The surface of SatD that this nanobody covers is mostly helical. On one side, the target, a protein from a Bacillota bacterium, offers a helix rich in charged and polar side chains. In the middle lies a nonpolar patch of tyrosine, leucine, proline and methionine, and beyond it is a second polar margin. Every structure and binding effect described here is a computational prediction, not a measurement.

The target sequence: MKLFAVITGDVIDSKKHPEIMETLKDKLSQIQVSGLYTPFCVSRGDELQAVCDNLPLLPVIIRNLRYACLPLKIRIGVGIGSIDTPDPGANSWDMTGPSFVLARRALDSIKKSKNPETVLASDDLLFDRIFNAVYSLVDTIAGGWTMAQWEAIQTYDTQRTFVKAAGELKIAWQNVRKRCQAAKWDVIKKVEEDLAILLEEKFVNDKF

The starting binder: EVQLVESGGGLVQAGGSLRLSCVASGITDGIYSMAWYRQPPGNERDWVATIVFTFKFYADSVKGRFTVSRDNAKNTLYLQMNSLEPEDTATYYCWDIEEDIWGQGTLVTVSS

Co-folded model of the target and the binder:
């Protein structure tokens, strides 16, 4: 049985920025991360959802979603489970299954939060508690990132070296490094790598 | 405190071009999430363009004619307006989205 991660989110204080909300579909179309089974699609103007089939990439997909949505802040609920009728590349809002129920439950648990939080739900409550304990810290650290830090992190992550990132950003490479260090990017990157291993071992390997 | 000052407005004939500037003061890390709005005489303020990082978004009425850009070395937001039409006549405002701060505006008048 193949397991999927359904990533569902909503925009915090969406009514405060109606003109920025109108750009949301364009913002989401700019997400180009491998591991998306379906693209991010908007429903009801302020809800977004995609399906991920490469579970180790889930932390990277979450971070890229948050970056694409800036300056909009989002709450994210993740559900790991099966999908009734998997259809790659389709609009996930037309799909159903346990993974979608779990994603909705996770998102509903934080629907009153004023902070950009991430919560995961699966059939393994112990894994959920561990993942969510880690992500509460990740979200706290990333919640403090300035726009300059976000830009440096995302460019460095794509370009793979400080020199290449600096060329794209038109700043000195030492400034890229300083921004990444101030953001604690090395810590977050290691956490994402370790979570990727845990997701692989729990949901990809354990299914046998 | 962040303050925004627009400049570059004026009178221009239809088909002409103008470049508006919005200089931000009180900024420590640069300008990253900014927008242009305009208010035609006797009308409501309309969205024109938004820039977030390198991503640029435009109202349908200005696509292909207007370009938003920024220079973080100068903490300055620009709006390059080409192929101006009389309907572009308005007071143009810049907005720092994160700080929720508006400039005082600069008047653009496009004569036929």
């Amino acid at each position: 049985m193949k397991l999927f991660a359904v990533i569902t989110g909503d925009v915090i204080d969406s009514k405060k920025h109606p003109e920025i909300m109108e750009t949301l579909k364009d913002k989401l179309s700019q997400i180009q991360v491998s591991g998306l089974y379906t693209p991010f699609c908007v429903s009801r103007g302020d809800e977004l959802q995609a399906v991920c089939d490469n579970l180790p990439l889930l932390p990277v997909i979450i971070r890229n979603l948050r970056y694409a949505c800036l300056p909009l802040k989002i709450r994210i609920g993740v559900g790991i489970g099966s999908i009734d009728t998997p259809d790659p590349g389709a609009n996930s809002w037309d799909m159903t299954g346990p993974s979608f129920v779990l994603a909705r439950r996770a998102l509903d648990s934080i629907k009153k939060s004023k902070n950009p939080e991430t919560v995961l739900a699966s059939d393994d409550l112990l894994f959920d508690r561990i993942f969510n304990a880690v992500y509460s810290l990740v979200d706290t650290i990333a919640g403090g990132w300035t726009m300059a830090q976000w830009e440096a992190i995302q460019t460095y992550d794509t370009q793979r070296t400080f020199v290449k990132a600096a060329g794209e950003l038109k700043i000195a490479w030492q400034n890229v490094r300083k921004r990444c260090q101030a953001a604690k990017w090395d810590v977050i990157k290691k956490v994402e790598e370790d979570l990727a291993i845990l997701l692989e071992e729990k949901f990809v390997n354990d299914k046998f | 405190e962040v303050q925004l000052v627009e400049s570059g407005g004026g009178l221009v004939q239809a088909g002409g071009s103008l470049r508006l500037s919005c200089v931000a003061s009180g900024i420590t890390d640069g300008i990253y999430s900014m927008a242009w709005y305009r208010q035609p005489p006797g009308n409501e303020r309309d969205w024109v363009a938004t820039i977030v990082f390198t991503f640029k978004f435009y109202a349908d009425s200005v696509k292909g004619r207007f370009t938003v850009s920024r220079d973080n070395a100068k903490n300055t937001l620009y709006l390059q307006m080409n192929s101006l039409e009389p309907e572009d006549t308005a007071t143009y405002y810049c907005w720092d989205i994160e700080e929720d701060i508006w400039g005082q505006g600069t008047l653009v008048t496009v004569s036929s």

At the outset, the binder's CDR1 lays Y32 against target M147, A148 and E151, while F53 in CDR2 meets target Y67, L70, M147 and E151. Binder S33, V52 and I97 gather around target P71. Along the polar helix, framework residues Y37 and W47, CDR2 residues F55 and F57, and CDR3 residue W95 cover the target from H17 to Q30. Each round alters the baseline, meaning the best design so far, and is compared with it.

Round 1 makes two substitutions in the binder, F53V and I97M. The predicted outcome for binding is a steep decline. The variant cannot be placed reliably on the target, so its contacts are unknown. Valine is probably too short to cover the patch that the F53 ring occupies, though the flexible methionine may also fit target P71 less well than isoleucine.

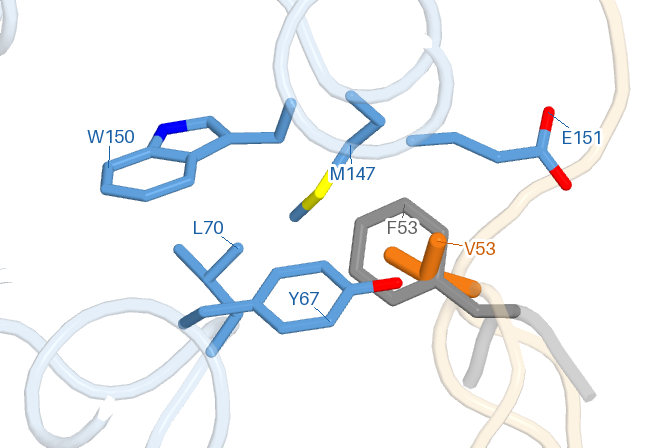
F53V beside target Y67, L70, M147 and E151, with the old side chain in gray, the new one in orange and target residues in blue. Only one of the repeated predictions is pictured each time, with dashes for its possible hydrogen bonds; some don't hold up in repeat predictions, and the text doesn't count them.

Round 2 models S33K with F57E, and the pair appears to impair binding severely. No dependable pose emerges. Lysine brings a long, charged chain to where serine meets target P71, and glutamate replaces a ring lying on target T23, D26 and K27. Crowding at the proline and repulsion from the aspartate are both plausible causes.

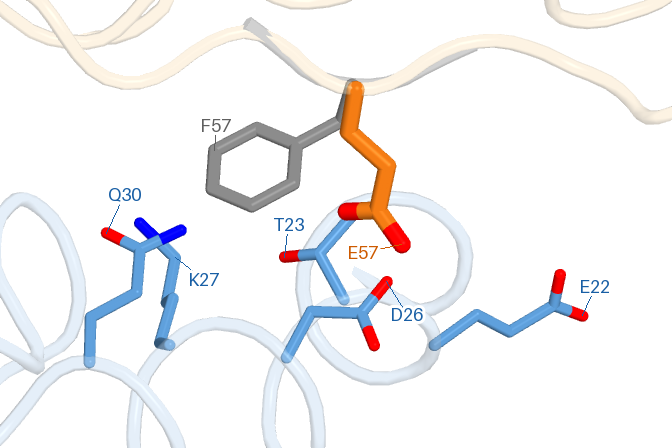
F57E, laid onto the baseline's pose, near target T23, D26 and K27.

With F53N and I97F in round 3, affinity is expected to fall sharply. Again the binder's position is unresolved. A small polar amide is presumably a poor partner for target Y67, L70 and M147, and a new ring in CDR3, near target P71, does not appear to compensate.

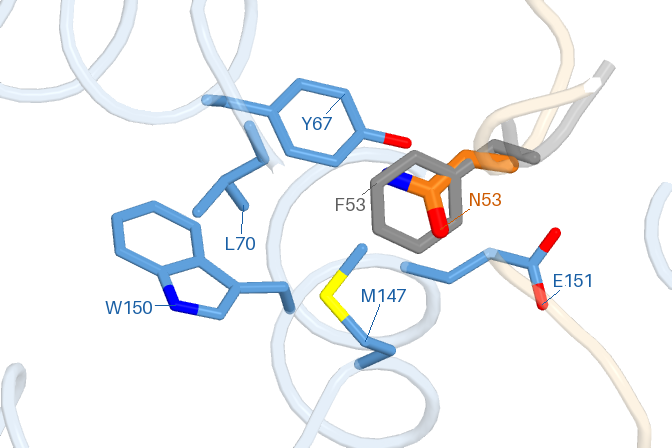
F53N among target Y67, L70, M147, W150 and E151.

With D29K and S33F applied to CDR1 in round 4, predicted binding is reduced. Binder D29 only grazes target T146 and A148, and lysine finds no lasting partner. F33 extends serine's contact with target P71 to L70 and M147, and binder T54 reaches target E168, but framework Y37 and W47 lose target E19, hydrogen bond included. The larger ring may shift the binder away from the polar helix.

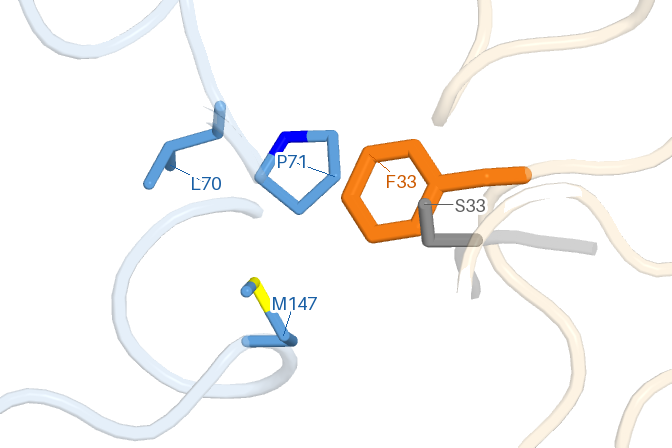
S33F next to target L70, P71 and M147.

When round 5 introduces V52P, F53L and I97R, the computed verdict for binding is severe impairment. There is no trustworthy pose to inspect. All three positions face the nonpolar centre in the baseline: proline could distort CDR2, leucine gives up the flat aromatic face, and arginine puts a charge near target P71. Their effects cannot be separated.

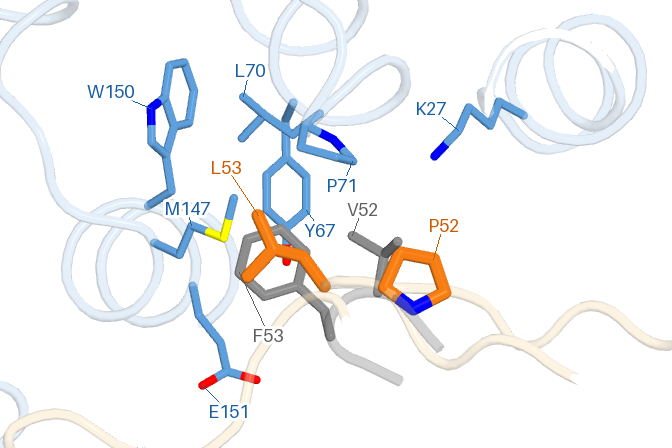
F53L and V52P with target Y67, L70, P71 and M147.

Round 6 pairs F53L with I97P, and the predicted result is a large decline in binding. The model settles on no clear arrangement. Besides the loss of the ring from target Y67 and L70, proline may bend CDR3 away from target P71. The starting design remains the baseline.

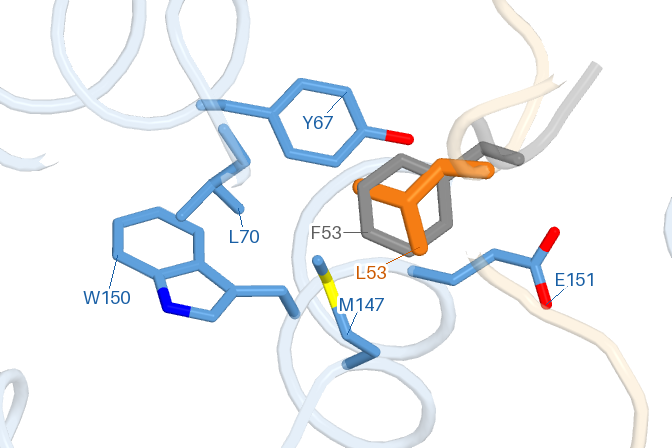
F53L facing target Y67, L70, M147 and E151.

What round 7 models is F55H with F57L, which appears to enhance binding. In CDR2, F55 rests on target Q30, whereas histidine lies against target D26 and K27 and hydrogen-bonds to the aspartate. L57 keeps target T23 and trades D26 and K27 for E22. Elsewhere, binder D29 gains a hydrogen bond to target T146, and binder W47 leaves target T23. A polar ring and a smaller hydrophobe may suit this charged helix better than two phenyl rings. Both substitutions enter the baseline.

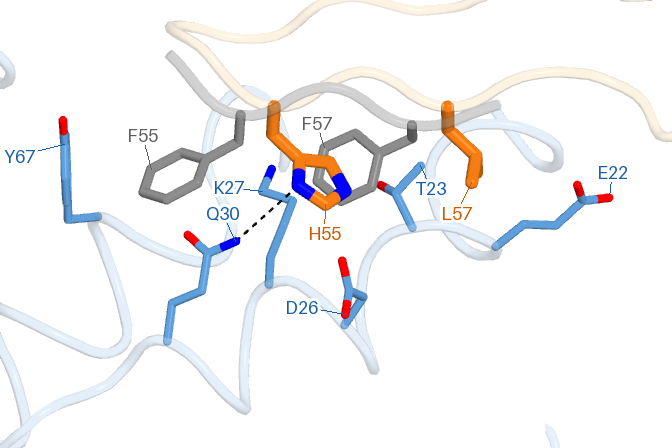
F57L and F55H along target E22, T23, D26, K27 and Q30.

Given Y32F and F53Y in round 8, affinity is predicted to drop steeply. One substitution removes a hydroxyl near target E151, and the other adds one at the patch around target L70 and M147. Burying an unpaired hydroxyl could be costly, but without a reliable pose neither change can be singled out.

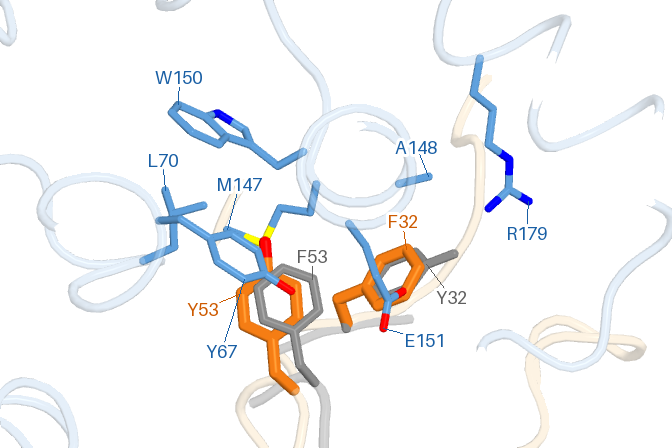
F53Y and Y32F near target Y67, L70, M147, A148 and E151.

With F53L and L57K in place for round 9, modelled binding is greatly reduced. L53 still touches target Y67 and M147 but no longer reaches L70 or E151. K57 keeps target T23, hydrogen-bonds to the backbone of target E22 and forms a salt bridge with target D26. Meanwhile binder H55 loses that aspartate, and binder Y32 loses its packing against target E151. The lysine seems to take over its neighbour's partner while the central patch is left less well covered.

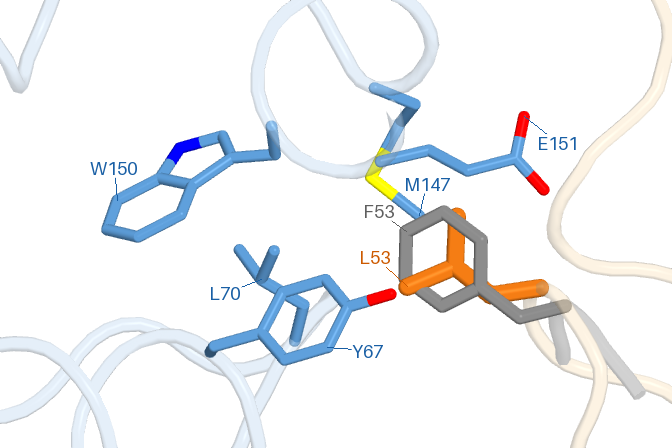
F53L beside target Y67, L70, M147, W150 and E151.

If S33A and H55K are introduced, as in round 10, the computed verdict is improved binding. Alanine keeps target P71 and adds M147, plausibly because a small nonpolar side chain suits that spot. K55 gives up histidine's hold on target D26 and K27 and merely brushes Q30. Binder D29 exchanges its hydrogen bond to target T146 for a salt bridge with target R179, and binder E98 hydrogen-bonds to the backbone of target M147. These gains apparently also outweigh lost packing on target E19 and E22. Both substitutions are carried forward.

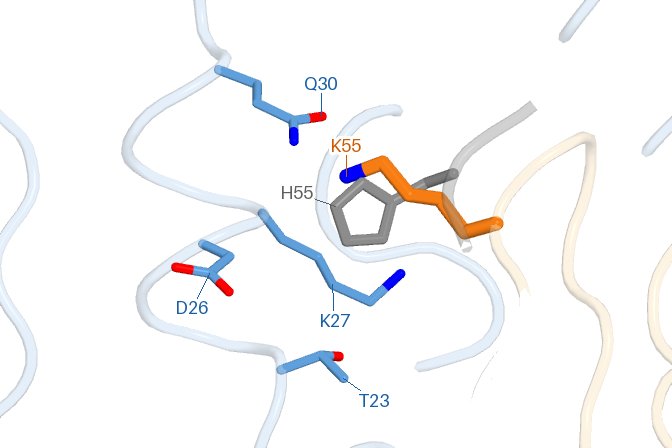
H55K alongside target T23, D26, K27 and Q30.

Round 11 changes the binder by K55W and E98N. The predicted outcome is weaker binding. Tryptophan lies on target D26 and K27 and hydrogen-bonds to the former, but the shorter N98 in CDR3 loses the backbone bond to target M147 and hardly reaches that residue. Binder D29 and Y32 also release target R179. Added contact along the polar helix seems not to repay losses on the opposite margin.

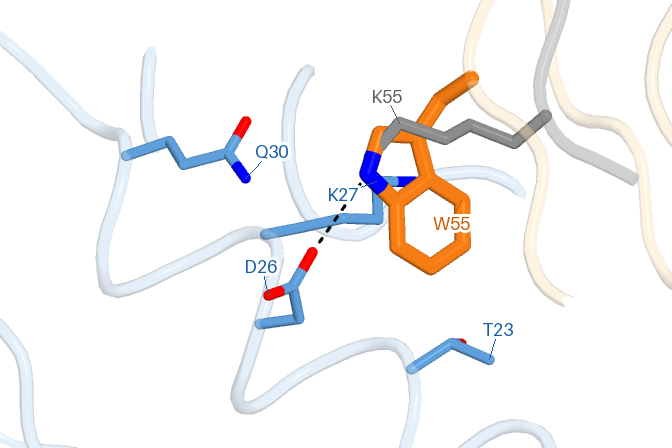
K55W near target D26, K27 and Q30.

Modelled in round 12 are K55N and W95L, which appear to weaken binding. The local contacts do not explain this: asparagine skims target Q30 as lysine does, and leucine keeps tryptophan's contact with target H17. The cost may lie farther off, where binder D29 loses target R179 and binder A33 loses target M147, even though binder D100 gains contact with target K16 and H17.

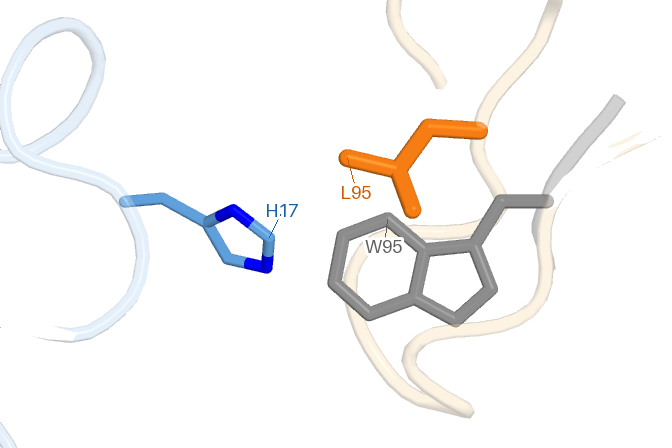
W95L beside target H17.

With T28I, Y32M and E99R in round 13, affinity is expected to increase. Methionine preserves packing on target M147 and A148 but gives up tyrosine's hydrogen bonds to target E151 and R179. Binder positions 28 and 99 make no persistent contact before or after. Binder D29 trades its salt bridge with target R179 for packing and a hydrogen bond at target T146, and binder W95 gains target K16. A flexible methionine may let CDR1 settle differently, but the credit cannot be assigned to one substitution. All three join the baseline.

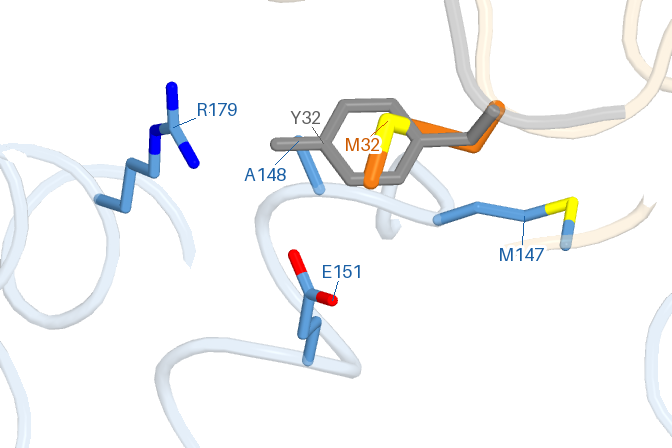
Y32M with target M147, A148, E151 and R179.

Once F53S and D100E are applied in round 14, predicted binding is reduced. Serine holds none of the ring's contacts with target Y67, L70, M147 and E151, whereas E100 preserves the salt bridge to target K16. Binder M32 also loses target A148. The vacated central patch is the likelier cause, and new packing on target H17 and E19 does not seem to offset it.

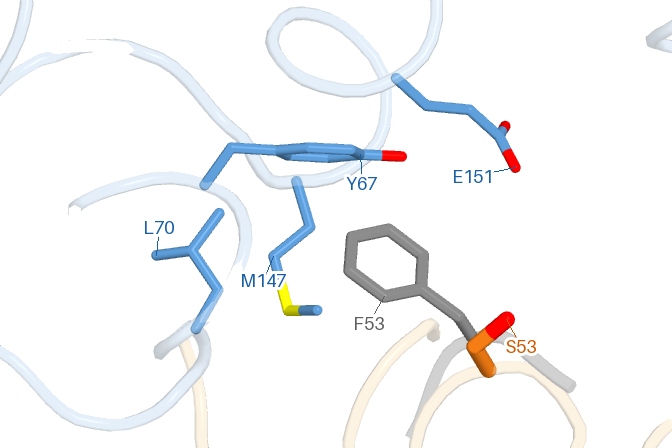
F53S facing target Y67, L70, M147 and E151.

When V52R and D100T are introduced in round 15, the computed verdict is much weaker binding. The variant has no well-defined pose. Arginine is probably too large and too charged for valine's place against target P71, and threonine cannot form aspartate's salt bridge with target K16.

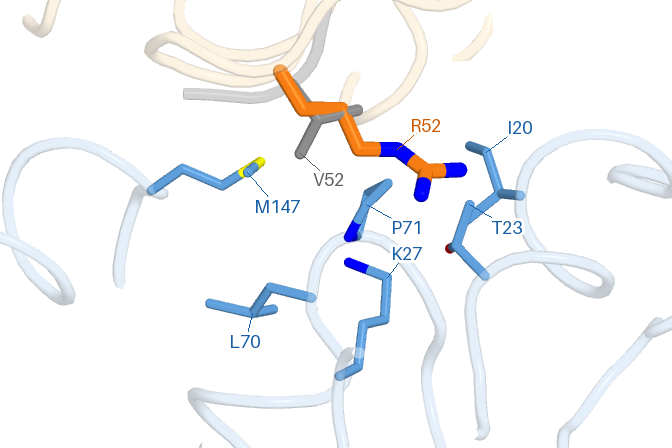
V52R, superimposed on the baseline's pose, near target I20, T23, L70 and P71.

Round 16 makes two CDR3 substitutions, W95Q and D100Q. The predicted outcome for binding is essentially no change. Tryptophan's packing on target K16 and H17 dwindles to a glancing contact with H17, and the salt bridge to K16 disappears. In exchange, binder W47 hydrogen-bonds to target E19, binder T50 rests against it, and binder V52 meets target I20, which may balance the losses. Neither substitution is kept.

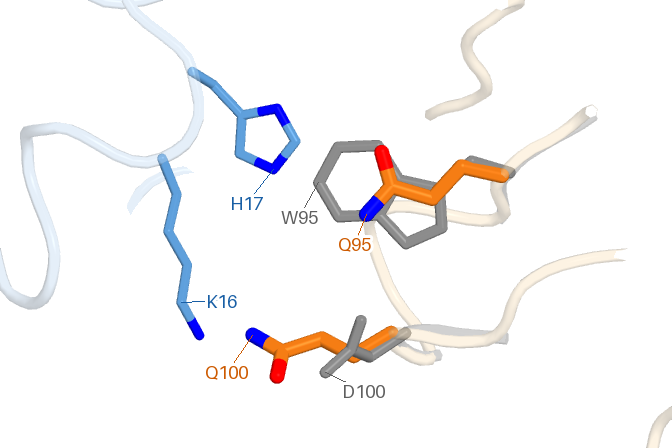
W95Q and D100Q next to target K16 and H17.

Round 17 models M32Y with V52T, and the combination appears to impair binding severely. The restored tyrosine keeps target M147 and A148 and regains its hydrogen bond to target E151, while T52 only skims target K27 and P71. Packing of binder D29 on target T146 and of binder W95 on target K16 is also lost. Threonine has valine's shape but swaps a methyl for a hydroxyl, which may suit the proline poorly, although the reversal at position 32 could contribute too.

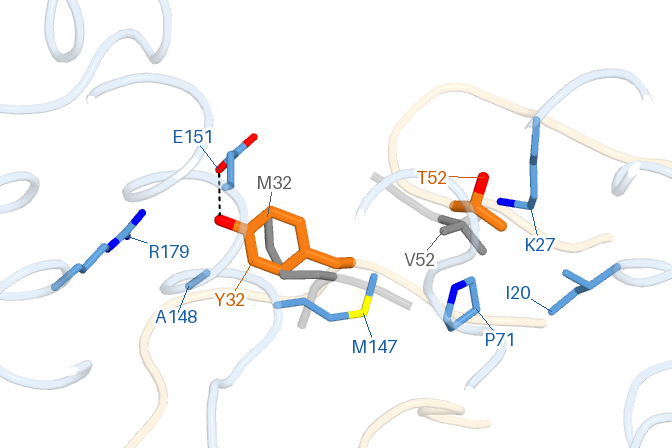
M32Y and V52T among target K27, P71, M147, A148 and E151.

The best design overall is the baseline from round 13, which differs from the start by T28I, Y32M, S33A, F55K, F57L and E99R. It is predicted to bind far better than the starting binder, and its interface is modelled with confidence.

Its sequence: EVQLVESGGGLVQAGGSLRLSCVASGIIDGIMAMAWYRQPPGNERDWVATIVFTKKLYADSVKGRFTVSRDNAKNTLYLQMNSLEPEDTATYYCWDIERDIWGQGTLVTVSS

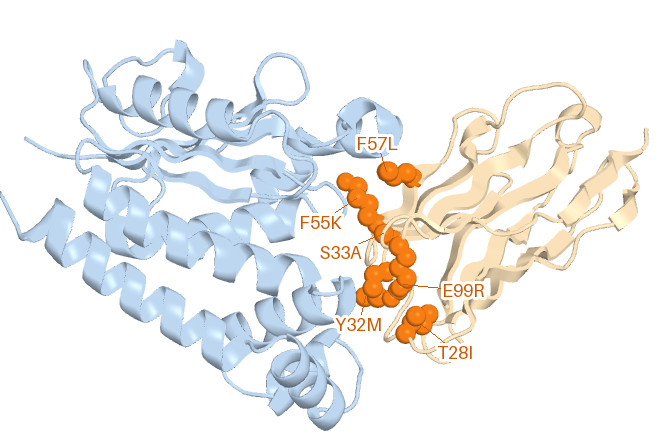
The whole final complex, with the target in pale blue, the binder in pale orange and the side chains that differ from the start as orange spheres.

The predictions favor a binder that covers the target's nonpolar centre with closely fitted hydrophobic side chains: phenylalanine at 53 against target Y67, L70 and M147, valine at 52 and isoleucine at 97 against target P71, and alanine at 33 between that proline and target M147. Alongside, they favor methionine at 32 on target M147 and A148, with binder D29 hydrogen-bonding to target T146 and binder E98 to the backbone of target M147. The polar helix allows more variety. Leucine at 57 and lysine at 55 belong to the best design, and binder W95 and D100 can become glutamines together with little predicted effect.

The predictions argue against replacing F53, even with tyrosine or leucine, against bulk at 33, against polar residues or proline at 52, and against charge at 57. They also discourage buying contacts at target D26 at the expense of those around target M147. Because every round combines substitutions, these preferences remain inferences from the pattern as a whole.